# Mutating a nanobody against the strand edge of Sm D3

An exposed β-strand edge poses a double chemical problem. Its backbone amides and carbonyls need precisely placed hydrogen-bond partners, while the side chains around it need a complementary surface. On the target here, small nuclear ribonucleoprotein Sm D3 from Extremaceae, such a strand lies between charged residues and beside a largely nonpolar helix.

Target sequence: MTSTIGIPIKLLNEATGHLVTVEIDSGQTYRGKLIEAEDNMNCQLENINVTQRDGRVTHLDRVYIRGSHVRLFIVPDMLK

Starting nanobody (VHH): QVQLVESGGGLVQAGGSLRLSCAASGFTSSIAYTYWYRQAPGKEREWVAAINMRSGSTRYADSVKGRFTISRDNAKNTVYLQMNSLKPEDTAVYYCNVITRPSDDTYAIYWGQGTQVTVSA

Predicted structure:
């Protein structure tokens, strides 16, 4: 974690190229490789497993997620 | 389930004050950092204030220093933003954001739903 830990979007941008988990306000979770993140939390992932609220899992090659729908990001600790 | 709920927003005249609350519930790992962000219509979300939940250390954006104070009540799992000397340019949706560490090799970043603050001239 850098000394600028008060800027969560910087933490997300540094996770580009890595496996992340994104939960949206519908309760679906997307686990895949982060390709791009924007300052407004819009992001694009590839090679994604989507887990539904009921636990069903489906696969997507690519997805664009609007930041206004993002409730949670989980990113690896690689930013030290 | 993990939830962050902001409250305390409203309409206030310039020069007035509001206190926002961010109530955290359902977290199984401790919250390391809590932040306030804001977003005015048509603008990018901007950082406002931060508190280290362990040490109590605080930081502020230059635009709010001296006017805004972030604080915590650990017994209630709640973080506050006291906003004084409000200006029309403080008008925005204010978001609570927290960082936790679910494991030694991950961070989790949670966002609340936001609370509207409107400052009239």
């Amino acid at each position: 974690m850098t000394s600028t830990i008060g800027i969560p979007i910087k933490l997300l941008n540094e996770a580009t190229g890595h496996l992340v988990t994104v939960e949206i306000d519908s309760g679906q979770t997307y686990r895949g490789k982060l390709i791009e993140a924007e300052d407004n939390m819009n992001c694009q992932l590839e090679n994604i497993n989507v887990t539904q609220r009921d636990g069903r899992v489906t696969h997507l090659d690519r997805v664009y997620i609007r930041g206004s729908h993002v409730r949670l990001f989980i990113v690896p600790d690689m930013l030290k | 389930q993990v939830q962050l709920v902001e409250s305390g927003g409203g309409l206030v005249q310039a020069g007035g004050s509001l206190r926002l609350s961010c109530a955290a519930s359902g977290f199984t790992s401790s919250i390391a950092y809590t932040y306030w962000y804001r977003q005015a219509p048509g603008k990018e979300r901007e950082w406002v204030a931060a508190i280290n939940m362990r040490s109590g250390s605080t930081r502020y954006a230059d635009s709010v220093k001296g006017r805004f104070t972030i604080s915590r009540d650990n017994a209630k799992n709640t973080v506050y933003l006291q906003m004084n000397s409000l200006k029309p340019e403080d008008t925005a949706v204010y978001y609570c954001n927290v960082i936790t560490r679910p494991s030694d090799d991950t961070y989790a970043i949670y966002w609340g739903q936001g609370t509207q603050v409107t400052v009239s001239a």

All structures and binding effects below are computed, so however plausible they look, none has been measured. Numbering runs sequentially along each chain and follows no antibody scheme.

In the starting model, binder Asp105, Tyr107, Ile109 and Trp111 pair backbone to backbone with target Asp77, Val75, Phe73 and Arg71, respectively. Binder Arg101 forms a salt bridge with target Asp77, and CDR1 residues Tyr33 and Tyr35 meet the target's N-terminal segment. Each mutant is built on the template, meaning the best design so far, and compared with it.

## 1. S55G and T106Y

Entry for S55G with T106Y: relative to the starting template, predicted binding improves. In CDR3, Thr106 touches only target Ile74, whereas Tyr106 spans Ile74 and Pro76. An aromatic face suits a proline ring, so the added coverage is a plausible cause. Binder Ile109 also picks up target Pro8. Position 55 in CDR2 makes no lasting contact as either residue, but its contribution cannot be separated. Both mutations enter the template.

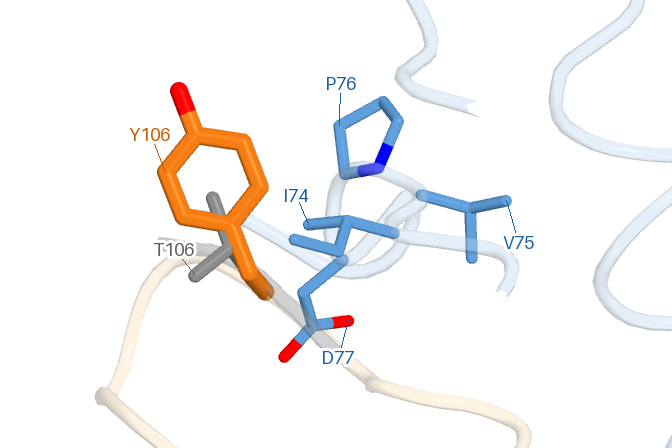
T106Y beside target Ile74, Val75, Pro76 and Asp77, with the old side chain in gray, the new one in orange and target residues in blue. These views use one predicted model apiece and draw its polar contacts as dashes; the text goes by what most predictions agree on, which may be fewer bonds.

## 2. S57G

Between the template and the S57G mutant, neither is clearly the better predicted binder. This CDR2 position has no persistent contact with the target as serine or glycine, so removing the side chain apparently costs the interface nothing. Ser57 stays.

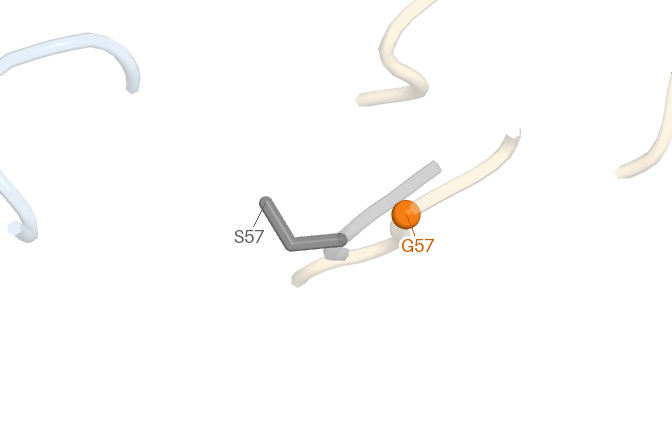
S57G, with no target residue near enough to draw.

## 3. R101K

For R101K, the predicted verdict is a gain. Lysine preserves the salt bridge from CDR3 to target Asp77, while binder Asn97 loses contact with target Pro8. The compact ammonium group may fit here better than arginine's broad guanidinium, though the contacts alone show no advantage. Lys101 is carried forward.

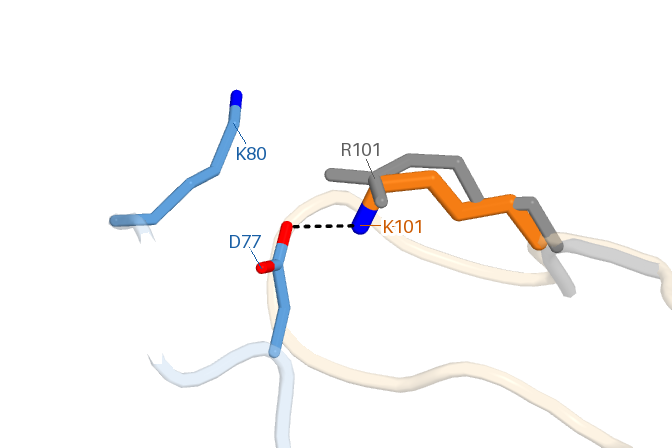
R101K with target Asp77 and Lys80.

## 4. R54N

Entry for R54N: computed binding persists about unchanged. Neither residue at this CDR2 position engages the target steadily. Elsewhere, binder Tyr35 gains a hydrogen bond to the backbone of target Ile5, and binder Asn97 returns to target Pro8, without evident benefit. The template keeps Arg54.

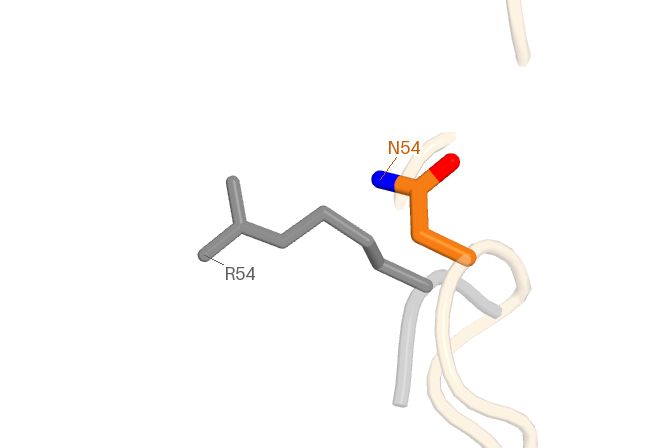
R54N, with no target residue within drawing range.

## 5. T34V and D104E

Comparing the template with the T34V and D104E mutant, the prediction favors neither. Position 34 in CDR1 has no stable target contact before or after. In CDR3, Asp104 only grazes target Asp77 and Lys80, and the longer Glu104 grazes just Asp77. Extending the acid creates no salt bridge, and neither mutation is retained.

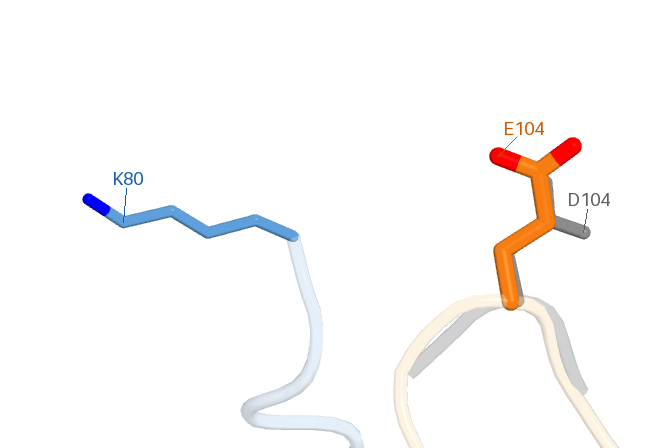
D104E near target Lys80.

## 6. K101R and Y106T

For K101R with Y106T, the computed verdict is a large loss. These mutations restore two starting residues. Thr106 keeps target Ile74 but gives up Pro76. Arg101 still pairs with target Asp77, yet now lies close to target Lys80, a like charge. Binder Ile99 also loses target Leu11, while Asn97 regains target Pro8.

Reduced nonpolar coverage and charge repulsion could both contribute. The result supports Lys101 and Tyr106 as a pair, and both stay.

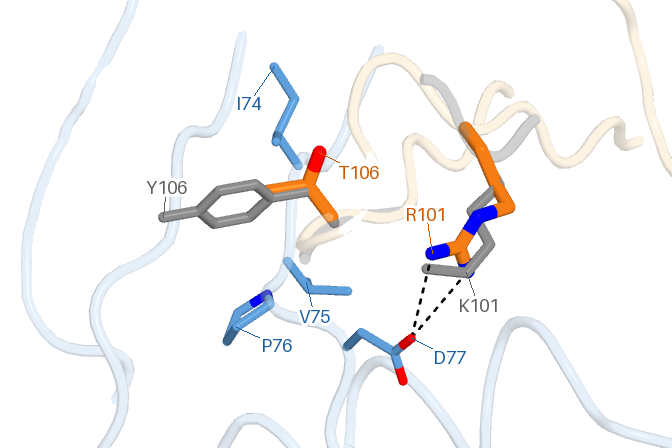
Y106T and K101R with target Ile74, Val75, Pro76 and Asp77.

## 7. D105L and Y107R

Entry for D105L with Y107R: predicted binding deteriorates sharply. In the template, the backbones of Asp105 and Tyr107 bond to target Asp77 and Val75, and the tyrosine ring rests against target Leu11 and Asp77. The mutant yields no reliable bound model, so its contacts cannot be read. Putting a charge beside leucine may be costly, but the loss of the acid at 105 could matter too. The template stands.

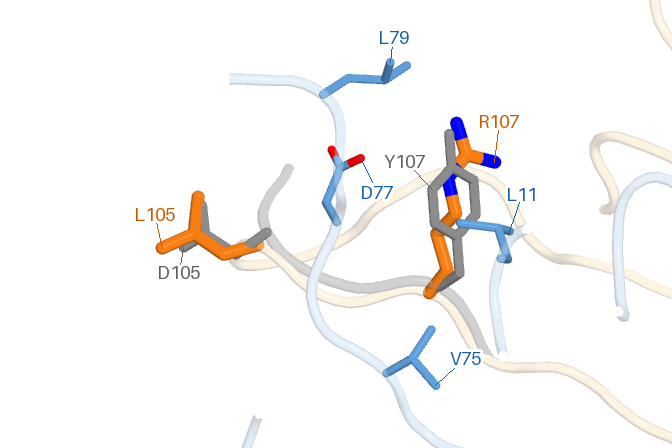
Y107R and D105L with target Leu11, Val75, Asp77 and Leu79.

## 8. D104N, D105F, Y107I and A108Q

Of the template and the mutant carrying D104N, D105F, Y107I and A108Q, the template is by far the better predicted binder. Phe105 and Ile107 preserve their backbone hydrogen bonds, and Asn104 still brushes target Asp77. Gln108 lies against target Leu72 and Ile74, where alanine made only glancing contact with the strand.

However, Ile107 touches target Val75 and Asp77 without reaching Leu11, which binder Ile99 also loses. Uncovering that leucine may hurt, as may removing two acids near target Lys80. Strand pairing alone seems insufficient, and all four mutations are dropped.

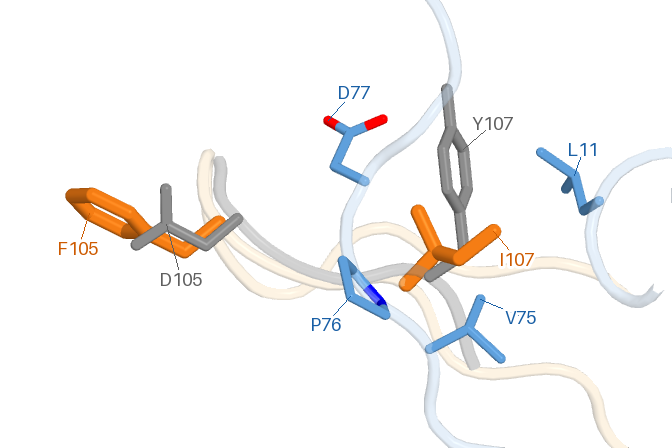
Y107I and D105F with target Leu11, Val75, Pro76 and Asp77.

## 9. T34V, I99V, S103D and Y110K

For T34V, I99V, S103D and Y110K together, the predicted verdict is a gain. In CDR3, the shorter Val99 keeps target Pro8 but releases Leu11, so that contact from position 99 appears dispensable. Lys110 lies against target Leu72 as tyrosine did, presumably through its methylene groups. Positions 34 and 103 remain without lasting contacts.

Nearby, binder Tyr35 gains contact with target Ile5, binder Arg45 bonds to the backbone of target Ser68, and binder Lys101 settles against target Asp77. Binder Tyr37 leaves target Pro8. The interface may be reseating, but no single mutation can take the credit. All four join the template.

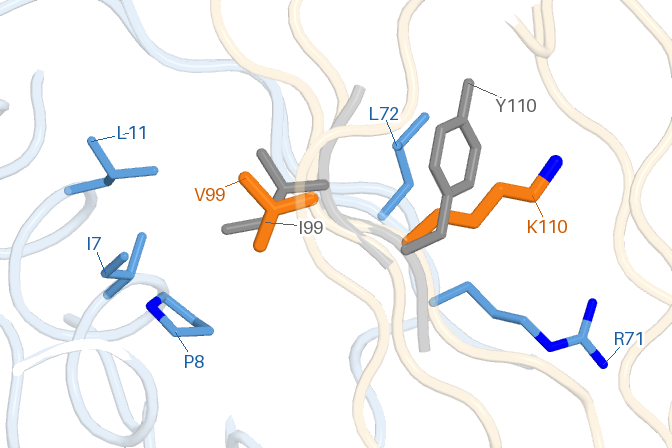
I99V and Y110K with target Ile7, Pro8, Leu11, Arg71 and Leu72.

## 10. S29G

Entry for S29G: modelled binding deteriorates. Neither residue at this CDR1 position holds a target contact, but binder Lys101 loses its close fit against target Asp77. Glycine may loosen the loop and indirectly disturb CDR3, although the contacts establish no such link. Ser29 stays.

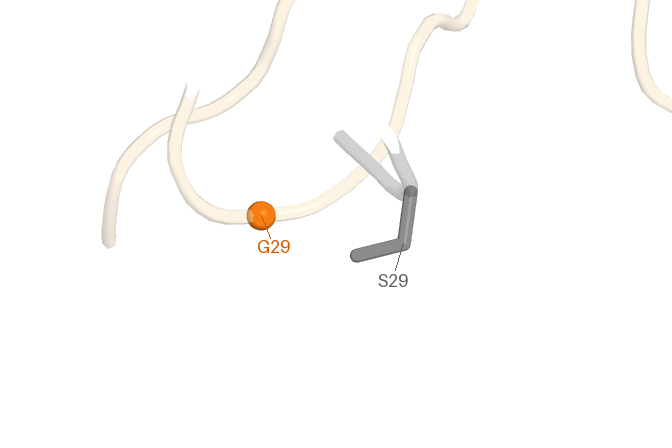
S29G, with the old binder laid onto the new pose and no target residue near enough to draw.

## 11. T100S

Of the template and the T100S mutant, the better predicted binder is the mutant. Position 100 in CDR3 has no consistent target contact either way, so the contacts leave the gain unexplained. Removing the β-branch might let the loop settle more easily between Val99 and Lys101. Ser100 is carried forward.

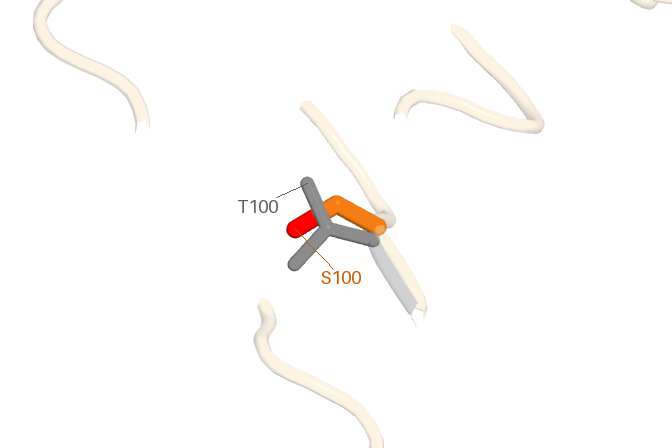
T100S, with no target residue close enough to show.

## 12. Y35W

For Y35W, the computed verdict is a large loss. In this template, Tyr35 hydrogen-bonds to the backbone of target Thr4 and contacts Thr4, Ile5 and Pro8. Trp35 keeps Pro8 and gains Ile7, but loses Thr4, Ile5 and the hydrogen bond. Binder Ile109 also parts from target Leu11. The bulkier indole probably cannot reproduce the phenol's combination of shape and hydroxyl placement. Tyr35 remains.

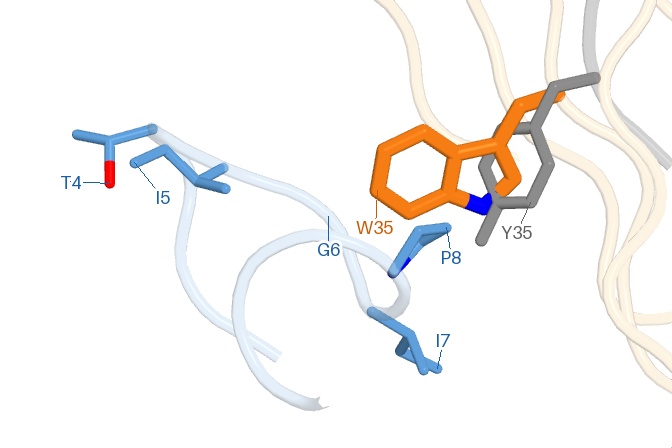
Y35W against the target segment from Thr4 to Pro8.

## 13. A32L and R54N

Entry for A32L with R54N: predicted binding improves. Neither the CDR1 position nor the CDR2 position contacts the target steadily, before or after, and binder Ile109 actually loses target Leu11. The contacts therefore do not explain the gain. R54N alone was neutral on an earlier template, which hints at Leu32, but the changed background prevents a firm assignment. Both enter the template.

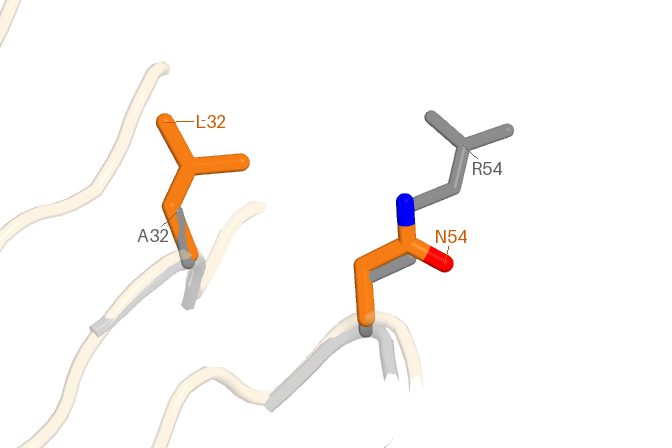
A32L and R54N, with no target residue near enough to draw.

## 14. I109M

Between the template and the I109M mutant, the prediction strongly favors the template. Ile109 sits among target Pro8, Met41 and Phe73 and pairs with the Phe73 backbone. Met109 keeps that bond and the Pro8 and Phe73 contacts, but trades Met41 for Leu11 and Val75.

The wider reach does not help. Isoleucine is β-branched and favors strand geometry, so it probably fills this spot with less loss of freedom than flexible methionine. Ile109 stays.

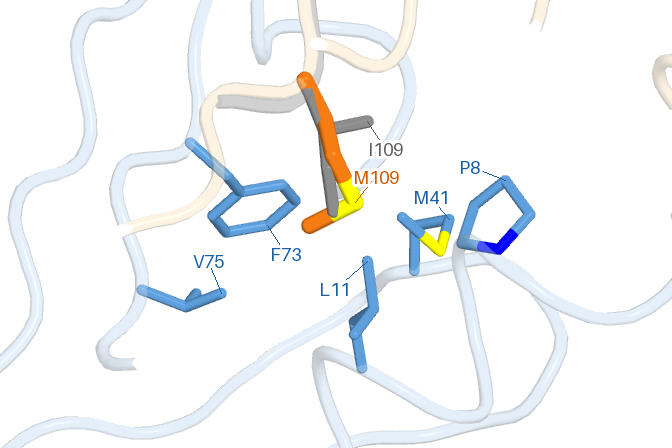
I109M among target Pro8, Leu11, Met41, Phe73 and Val75.

## 15. Y33R and Y35E

For Y33R with Y35E, the predicted verdict is a loss. Tyr33 covers target Thr4 and Ile7, whereas Arg33 retains only Ile7. Glu35 keeps target Pro8, adds Gly6 and hydrogen-bonds to the backbone of Ile7 instead of Thr4. Both positions thus let go of Thr4.

Binder Asn97, Tyr106 and Ile109 gain contacts with target Pro8, Val75 and Leu11, respectively, without making up the difference. Charged side chains probably suit this uncharged segment less well than rings do. The template is unchanged.

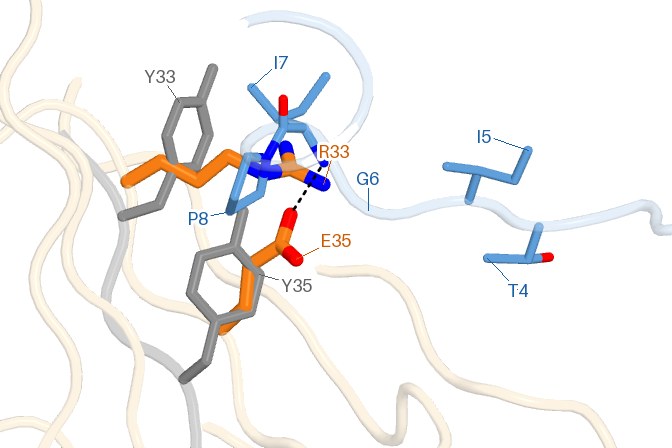
Y35E and Y33R beside the target segment from Thr4 to Pro8.

## 16. Y33F and Y107I

Entry for Y33F with Y107I: computed binding deteriorates greatly. Phe33 preserves contact with target Thr4 and Ile7. Ile107 keeps its backbone bond to target Val75 and its contact with Asp77, but again falls short of Leu11. Binder Ile109 picks up that leucine, while binder Val99 leaves target Pro8 and binder Lys101 fits less closely against Asp77.

The contacts point toward position 107, though a role for the missing hydroxyl at 33 cannot be excluded. Both tyrosines stay.

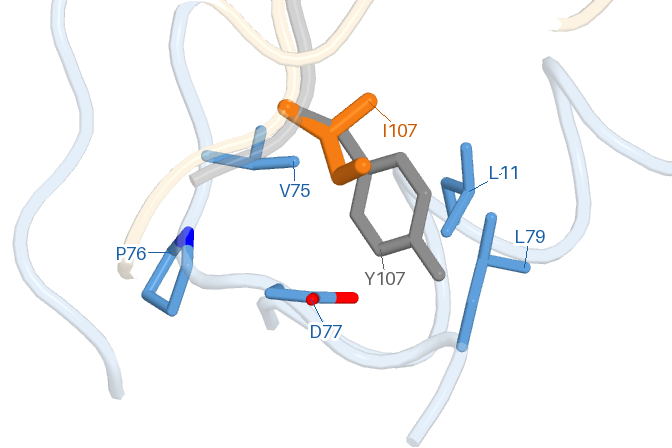
Y107I with target Leu11, Val75, Pro76, Asp77 and Leu79.

## 17. Y33L

Of the template and the Y33L mutant, the template is much the better predicted binder. Leu33 keeps target Ile7 but not Thr4. Binder Asp104 also loses its hydrogen bond with target Lys80, while binder Ile109 gains target Leu11.

Hydrophobicity alone seems unable to replace tyrosine's length and flat ring. Losing Thr4 is probably only part of the reason, since the mutant with Arg33 and Glu35 lost it too and suffered less. Tyr33 is kept.

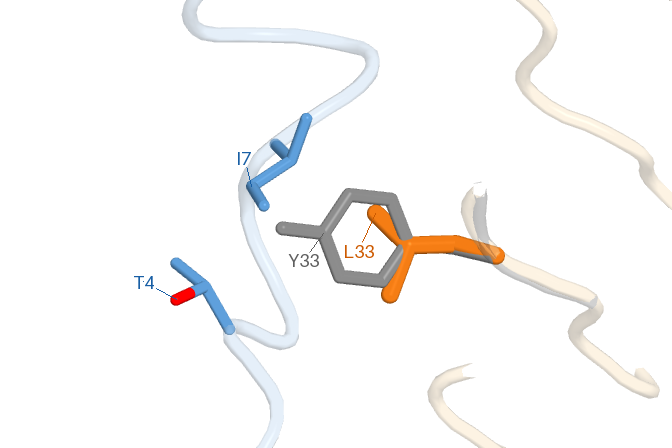
Y33L with target Thr4 and Ile7.

## 18. Y106W and Y107S

For Y106W with Y107S, the modelled verdict is a large loss. The template's tyrosines cover opposite faces of the paired strands, with Tyr106 on target Ile74 and Pro76, and Tyr107 on Leu11 and Asp77. No trustworthy complex emerges for the mutant. Serine is too small to replace the ring at 107, a likely cause, but tryptophan at 106 is never tested alone. Neither mutation is adopted.

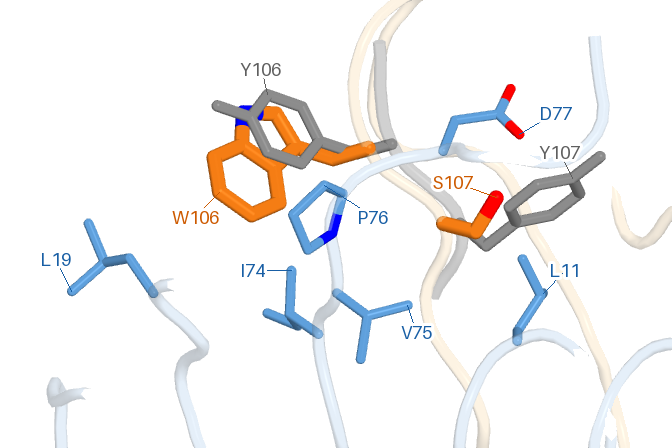
Y106W and Y107S with target Leu11, Leu19, Ile74, Val75, Pro76 and Asp77.

## The best design and the target's preferences

The best design is mutant 13, which carries A32L, T34V, R54N, S55G, I99V, T100S, R101K, S103D, T106Y and Y110K. It is predicted to bind far better than the starting nanobody, and its interface is modelled with confidence.

Final sequence: QVQLVESGGGLVQAGGSLRLSCAASGFTSSILYVYWYRQAPGKEREWVAAINMNGGSTRYADSVKGRFTISRDNAKNTVYLQMNSLKPEDTAVYYCNVVSKPDDDYYAIKWGQGTQVTVSA

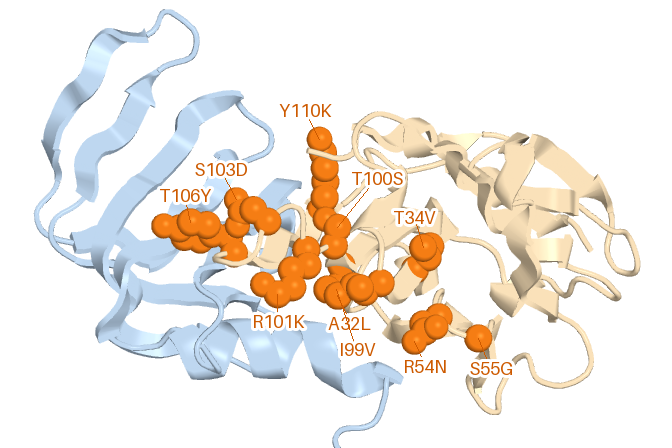
The final complex, with the target in pale blue, the binder in pale orange and side chains that differ from the start as orange spheres.

The predictions favor a binder that pairs with the target strand through the backbones of positions 105, 107, 109 and 111, and then covers both faces. On one face, Tyr106 spans target Ile74 and Pro76, and lysine serves at 110 beside Leu72. On the other, β-branched Ile109 fits among Pro8, Met41 and Phe73, and Tyr107 reaches Leu11. Every mutant lacking Tyr107 fares much worse in the predictions, although each carries other mutations too.

At the charged end of the strand, the models prefer lysine to arginine at 101, opposite target Asp77, and the final design pairs Asp105 with target Lys80. At the target's N-terminal segment, they favor tyrosines at 33 and 35, with a hydrogen bond from Tyr35 to the backbone, while valine suffices at 99 against Pro8.

The predictions argue against leucine at 33, tryptophan at 35, charges at both positions together, methionine at 109 and glycine at 29. Additional contacts do not guarantee a gain, and residues with no direct contact, such as Ser100, can still change predicted binding.